Q: The target is RNase H from Lactobacillales: MIRLYVDASTKGNPGPCGVGIVILKDQEQLQISQPLVHNYTNHEAEFIALITGLNILLEHHWENEWVSIHSDSKIVVQSIEKQYTKKPEFQKLLKGALQQLQKFPLHSLTWIPEKQNQGADHLARQALQKRLKE

The starting nanobody, numbered sequentially rather than by an antibody scheme: DVQLVESGGGVVQPGGSLRLSCVASGYTFSGNYVGWYRQAPGKEREKVAHIFGINYTWYADSAKGRFTISRDESKNTVYLQMNSLRPEDTAAYYCRARDFVNFKDYWGQGTLVTVSS

Co-folded model of the target and the binder:
Amino acid sequence: MIRLYVDASTKGNPGPCGVGIVILKDQEQLQISQPLVHNYTNHEAEFIALITGLNILLEHHWENEWVSIHSDSKIVVQSIEKQYTKKPEFQKLLKGALQQLQKFPLHSLTWIPEKQNQGADHLARQALQKRLKE
Amino acid sequence: DVQLVESGGGVVQPGGSLRLSCVASGYTFSGNYVGWYRQAPGKEREKVAHIFGINYTWYADSAKGRFTISRDESKNTVYLQMNSLRPEDTAAYYCRARDFVNFKDYWGQGTLVTVSS
Repeated sequence: MIRLYVDASTKGNPGPCGVGIVILKDQEQLQISQPLVHNYTNHEAEFIALITGLNILLEHHWENEWVSIHSDSKIVVQSIEKQYTKKPEFQKLLKGALQQLQKFPLHSLTWIPEKQNQGADHLARQALQKRLKE
Repeated sequence: DVQLVESGGGVVQPGGSLRLSCVASGYTFSGNYVGWYRQAPGKEREKVAHIFGINYTWYADSAKGRFTISRDESKNTVYLQMNSLRPEDTAAYYCRARDFVNFKDYWGQGTLVTVSS
């Protein structure tokens, strides 16, 4: 069983961004902090955080595990559940996230409060600080 | 246009060292996924190492302790330092870059490493 936590941090909307990823597998914990090259809105960055987390699992060939995915973005969770968004700026990212999720036969996506996502939030802010110094 | 160009391959004796380089144009390595892969004759391509984000690195069991992946952001270059080389490391080595946001996958043309007496 894998628990995946994703978060993003932005300065401005749109603006510089960072992504934070926490993966819990067995007794191991992966912590990934990724600065993003381009500017995004805060909601776009939350979709990118999910896509990034899923791609990391695929790079480890863990797609056949039970994957419990956690996001503190209601827009991301609701858009995935409905498989739809009316916002043009999210449509490509939603499509990409759904395409990656199809590769995980045993998954769940759960909204969590920000206070329950502090690890991924810290990593996202770390990535944003790195981006701001560049 | 994205291009990845590998260099640094060659012929070395067992126990020797080589440093492979992958230089990108049209693609920024800073923070993005870059992996080194290899393919020996008659075998499937396998991942050797990757670097992603600030300091996330991963190594295949066959490479741990001998190979080191690193990045020089100022030169838009990723390296694979290969030490204590063995005949079974003989392969074509490929650089792979992934753009997770745009769902793009880029490969270099490869550089040949031959380890033999």

A: Every structure and binding effect here is computed, not measured.

Q: The binder's N32 hydrogen-bonds to target Q34, and its G53 grazes target S33 and Q34. Would it bind better or worse after N32R/G53P?

A: Far worse, by prediction, so the starting design remains the current lead. No reliable binding arrangement emerges, and neither mutation can be blamed alone.

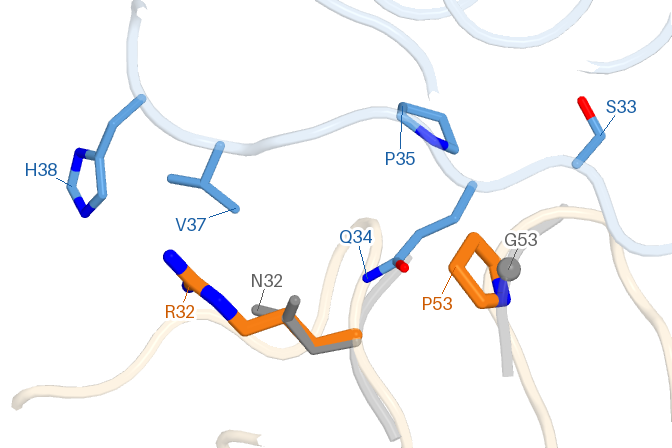
N32R/G53P overlaid on the earlier pose near target S33, Q34 and P35, with old side chains gray, new ones orange and target residues blue. The close-ups each come from a single predicted structure, whose polar contacts are dashed; some don't hold up in repeat predictions, and the text doesn't count them.

Q: Is G53W/R98A an upgrade? The binder's R98, in CDR3, hydrogen-bonds to target N55 and forms a salt bridge with E59.

A: No, it is a large predicted downgrade, with no dependable pose. Tryptophan may crowd the target's strand, while alanine cannot supply arginine's polar contacts.

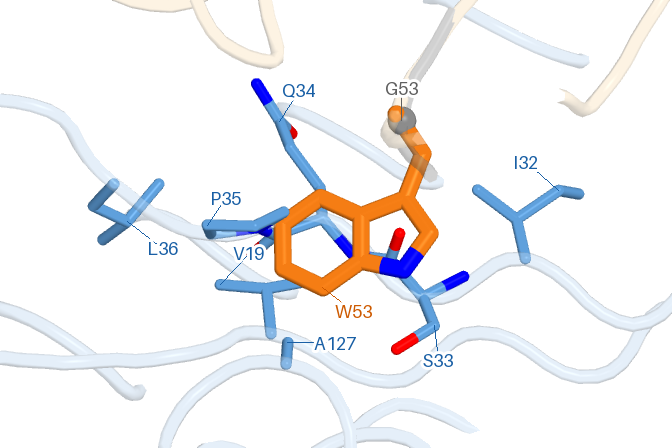
G53W overlaid on the earlier pose beside target I32, S33, Q34 and P35.

Q: G53L/R96H changes that glycine and another binder arginine paired with target E59. Does binding go down?

A: Yes, predicted binding falls steeply, and the binder's placement is uncertain. All three steps replace G53, suggesting little room there, though each carries a second mutation.

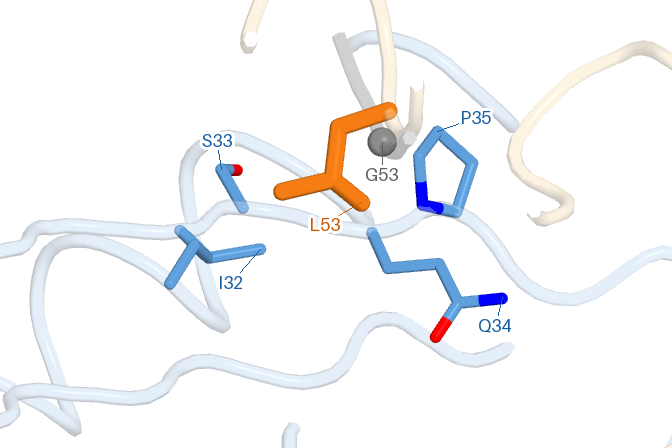
G53L overlaid on the earlier pose beside target I32 through P35.

Q: The binder's Y33 touches and hydrogen-bonds to target E59, while its F103 rests on target I51, G96 and Q100. Suppose Y33L/F103L were present. Would this be a poorer binder?

A: No, a better one in the predictions, and it becomes the current lead. L33 still touches target E59, without the hydrogen bond, and L103 keeps target G96 and Q100. Binder S30 and N32 also lose hydrogen bonds, so the contacts do not explain the gain.

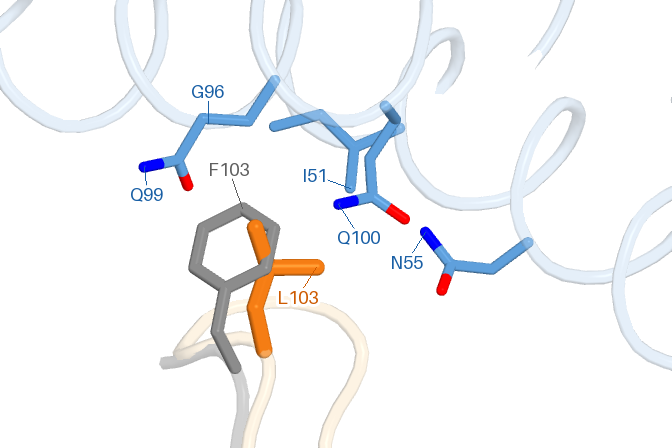
F103L near target I51, G96 and Q100.

Q: Any binding benefit from I54S? This CDR2 isoleucine pairs backbone to backbone with target S33 and lies against S33, P35 and K130.

A: None, it is a predicted liability. Serine keeps the backbone pairing and adds a hydrogen bond to target S33's backbone, but loses the packing. That nonpolar contact is probably worth more than the extra bond.

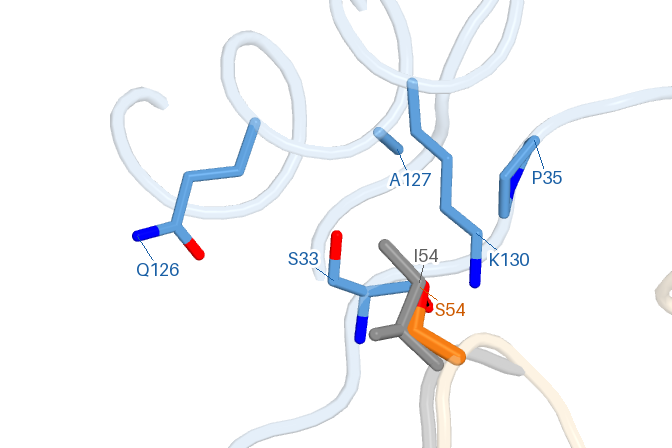
I54S near target S33, P35 and K130.

Q: In CDR3, V101 touches target I48. Is V101I better, worse or a tie?

A: Better, as modelled, and it joins the current lead. I101 still meets target I48, while binder I54 gains contact with target Q126 and binder F100 with target E59. Although binder G31 loses a backbone hydrogen bond, the extra carbon may fit more snugly against the helix.

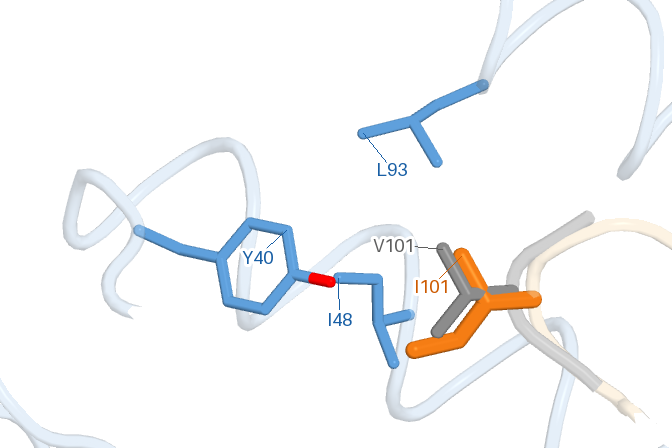
V101I near target Y40, I48 and L93.

Q: The binder's G31 brushes target Q34, P35 and V37, and its F100 covers target T52, N55, I56 and E59. Would binding be better or worse after G31I/F100Y?

A: Much worse, the predictions say. I31 makes a backbone hydrogen bond to target Q34, but Y100 retains only target T52 and N55. The added hydroxyl may displace the ring, or CDR1 may need glycine's flexibility.

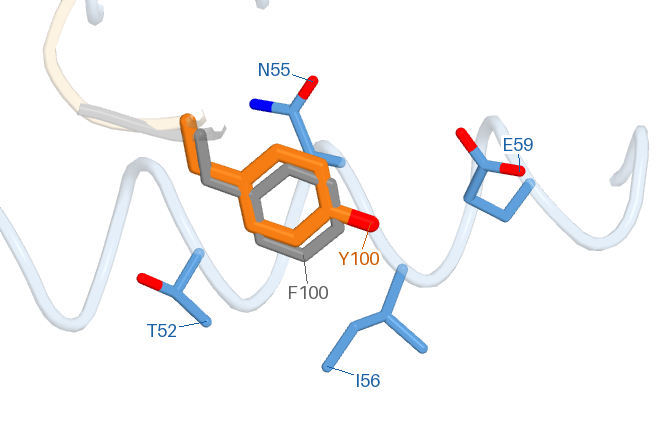
F100Y beside target T52, N55, I56 and E59.

Q: In CDR2, F52 sits against target I32, Q34, T52 and I56. Is F52R an upgrade over the current lead?

A: No, a major computed downgrade. Arginine hydrogen-bonds to target Q34, touches I56 and forms a salt bridge with E59, but binder K47 loses its own bridge to that glutamate. Polar contacts seem a poor substitute for a ring lodged between strand and helix.

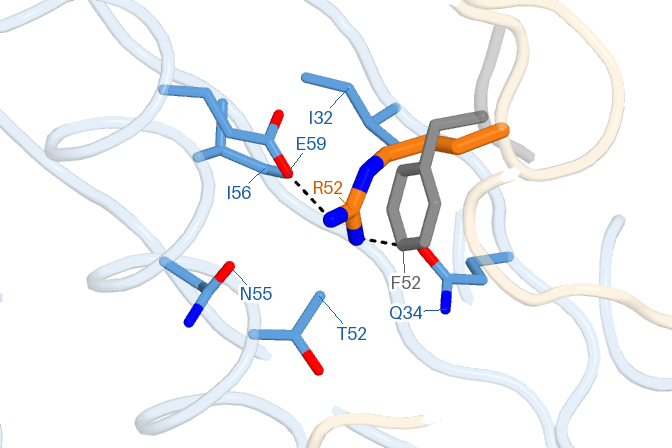
F52R among target I32, Q34, T52, I56 and E59.

Q: The binder's G53 now makes a backbone hydrogen bond to target Q34, and its Y56 lies on target L30 and I32 and hydrogen-bonds to H60. After G53N/Y56F, does binding drop?

A: Yes, it is expected to drop sharply, and no trustworthy pose appears. This again fits a need for glycine at binder position 53, though losing tyrosine's hydroxyl may contribute.

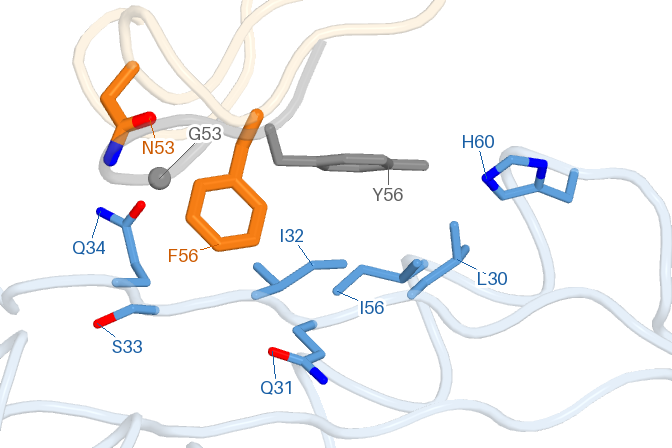
G53N/Y56F overlaid on the earlier pose near target L30, I32, Q34 and H60.

Q: Suppose I101S/L103F replaced the binder side chains touching target I48 and target G96 and Q100, respectively. Would the binder be poorer?

A: Yes, far poorer by prediction. F103 reaches target I51 as well as G96 and Q100, but S101 makes no lasting contact. Since the starting design accommodates F103, the lost hydrophobic contact at 101 is the likelier main cause.

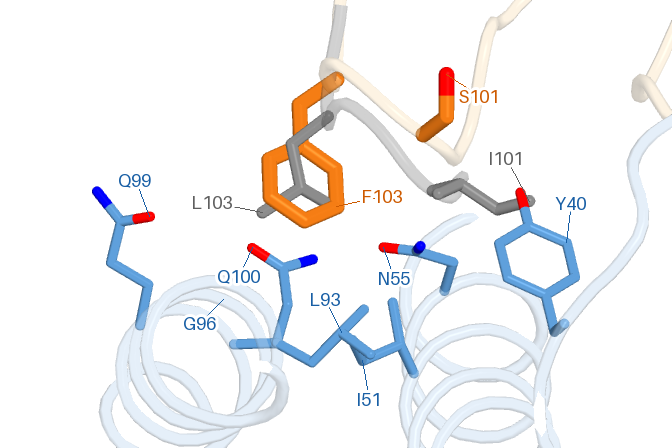
I101S/L103F near target Y40, I51, G96 and Q100.

Q: The binder's L33 touches target E59, and its R98 hydrogen-bonds to target N55 while sitting near the target's similarly charged K103. Any benefit from L33Y/R98Q?

A: None, it is a severe modelled liability, leaving no credible pose. Tyrosine merely restores the starting residue, so suspicion falls on losing R98, although this step does not isolate it.

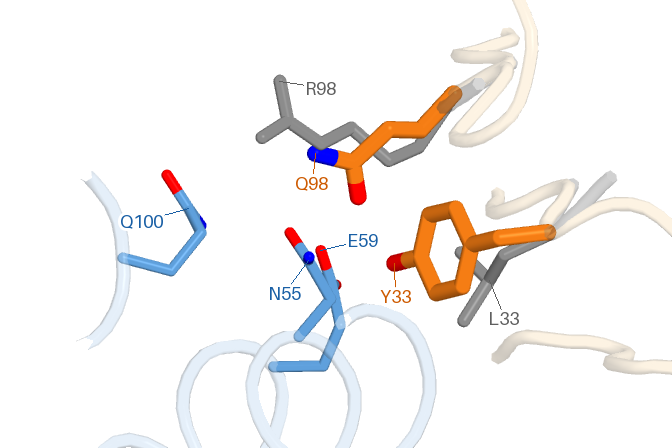
L33Y/R98Q overlaid on the earlier pose near target N55, E59 and Q100.

Q: In CDR1, T28 now has no stable target contact, and N32 only skims target Q34. How would you tag T28P/N32L: better, worse or tie?

A: Better, as computed, and both mutations enter the current lead. P28 and its binder neighbor Y27 settle against target V37, while L32 still only skims target Q34. Proline may steady the loop, but the credit belongs to the pair.

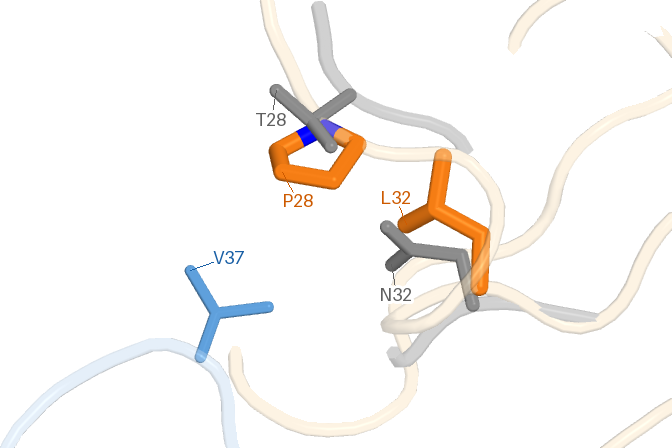
T28P/N32L with target V37.

Q: The binder's Y27 rests on target V37 and H38, and its I101 on target I48. Better or worse binding after Y27L/I101Y?

A: Predicted to be worse. Y101 still touches target I48, but L27 has no consistent contact and binder P28 loses target V37. A loosened CDR1 may be responsible, or tyrosine may be too bulky at 101.

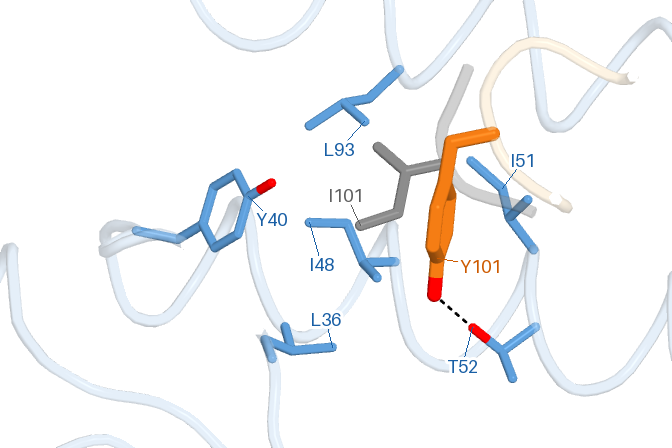
I101Y among target Y40, I48, I51 and L93.

Q: Is I54Q/F100N an upgrade? It replaces the binder's isoleucine on target S33, P35 and K130, and its ring on target T52, N55, I56 and E59.

A: No, the predicted downgrade is large. Q54 keeps the backbone pairing and much of the packing, whereas N100 contacts only target N55. Losing the ring's broad cover of the helix plausibly costs most.

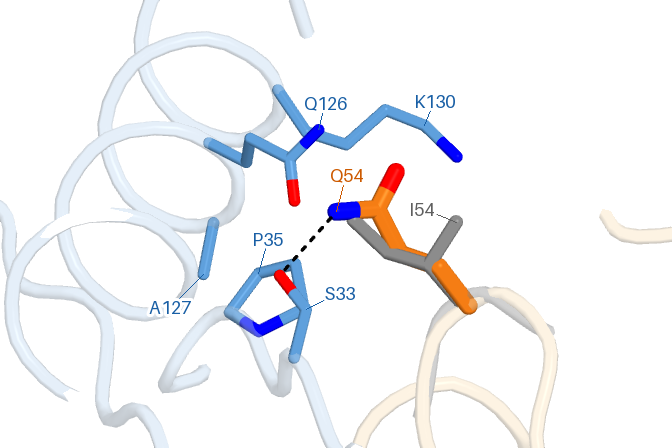
I54Q near target S33, P35 and K130.

Q: The binder's Y56 contacts target L30, I32, I56 and H60, and its L103 meets target G96 and Q100. Does binding go down with Y56R/L103W?

A: Yes, a long way in the predictions, with no convincing pose. Arginine would bring charge onto a hydrophobic patch, and tryptophan may be too large for its site.

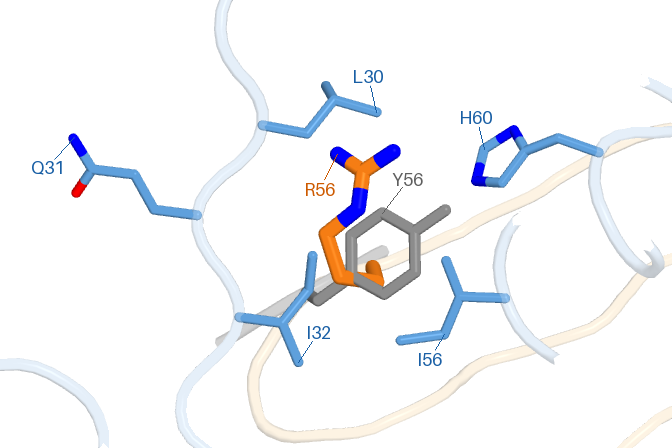
Y56R overlaid on the earlier pose near target L30, I32, I56 and H60.

Q: The binder's S30 hydrogen-bonds through its backbone to target Q34. Would S30G make it a poorer binder?

A: No, it is predicted to be about as good, and the current lead keeps serine. Glycine makes the same backbone bond, which suggests the side chain matters little.

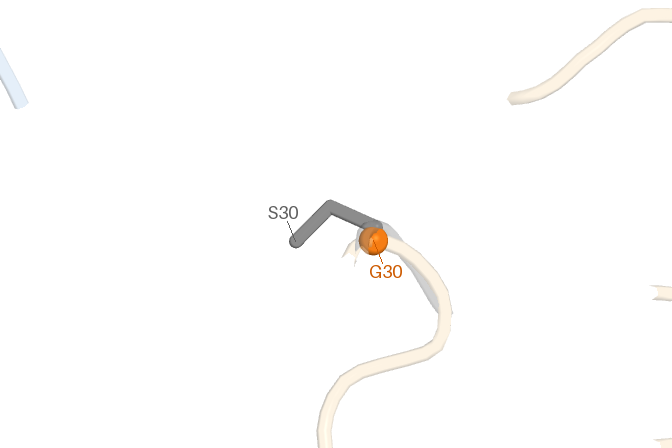
S30G, with no target residue near enough to draw.

Q: Which design is best overall?

A: The one carrying T28P/N32L/Y33L/V101I/F103L, which has a confidently modelled interface and is predicted to bind far better than the start: DVQLVESGGGVVQPGGSLRLSCVASGYPFSGLLVGWYRQAPGKEREKVAHIFGINYTWYADSAKGRFTISRDESKNTVYLQMNSLRPEDTAAYYCRARDFINLKDYWGQGTLVTVSS

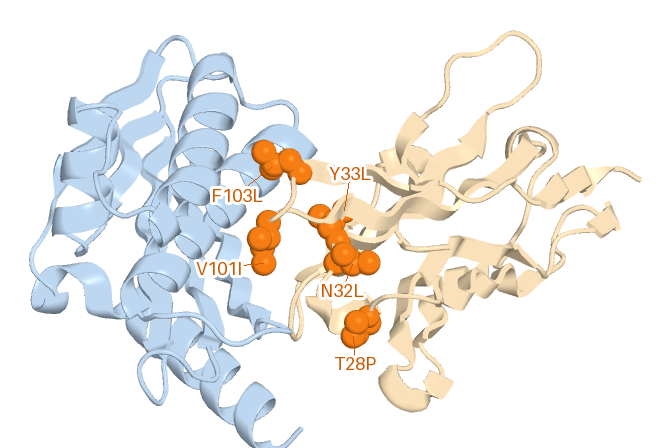
The whole final complex, with the target pale blue, the binder pale orange and side chains that differ from the start as orange spheres.

Q: What does this target want from a binder?

A: The predictions favor hydrophobic packing around a backbone pairing. In the binder's CDR2, that means aromatic F52 between strand and helix, glycine at 53, nonpolar I54 along target S33 and P35, and Y56 across target L30, I32 and I56, with a hydrogen bond to H60.

In CDR3, they favor phenylalanine at 100 against the helix, isoleucine at 101 on target I48, and leucine at 103, which arrives together with binder L33. In CDR1, Y27 and P28 cover target V37. The binder's positive side chains complete the interface: K47 and R96 pair with target E59, and binder R98 hydrogen-bonds to target N55.

They disfavor trading packing for polar contacts, most clearly with F52R and I54S. Replacing binder G53 or R98, or putting small polar residues at 100 or 101, also looks best avoided, though that evidence comes only from paired mutations.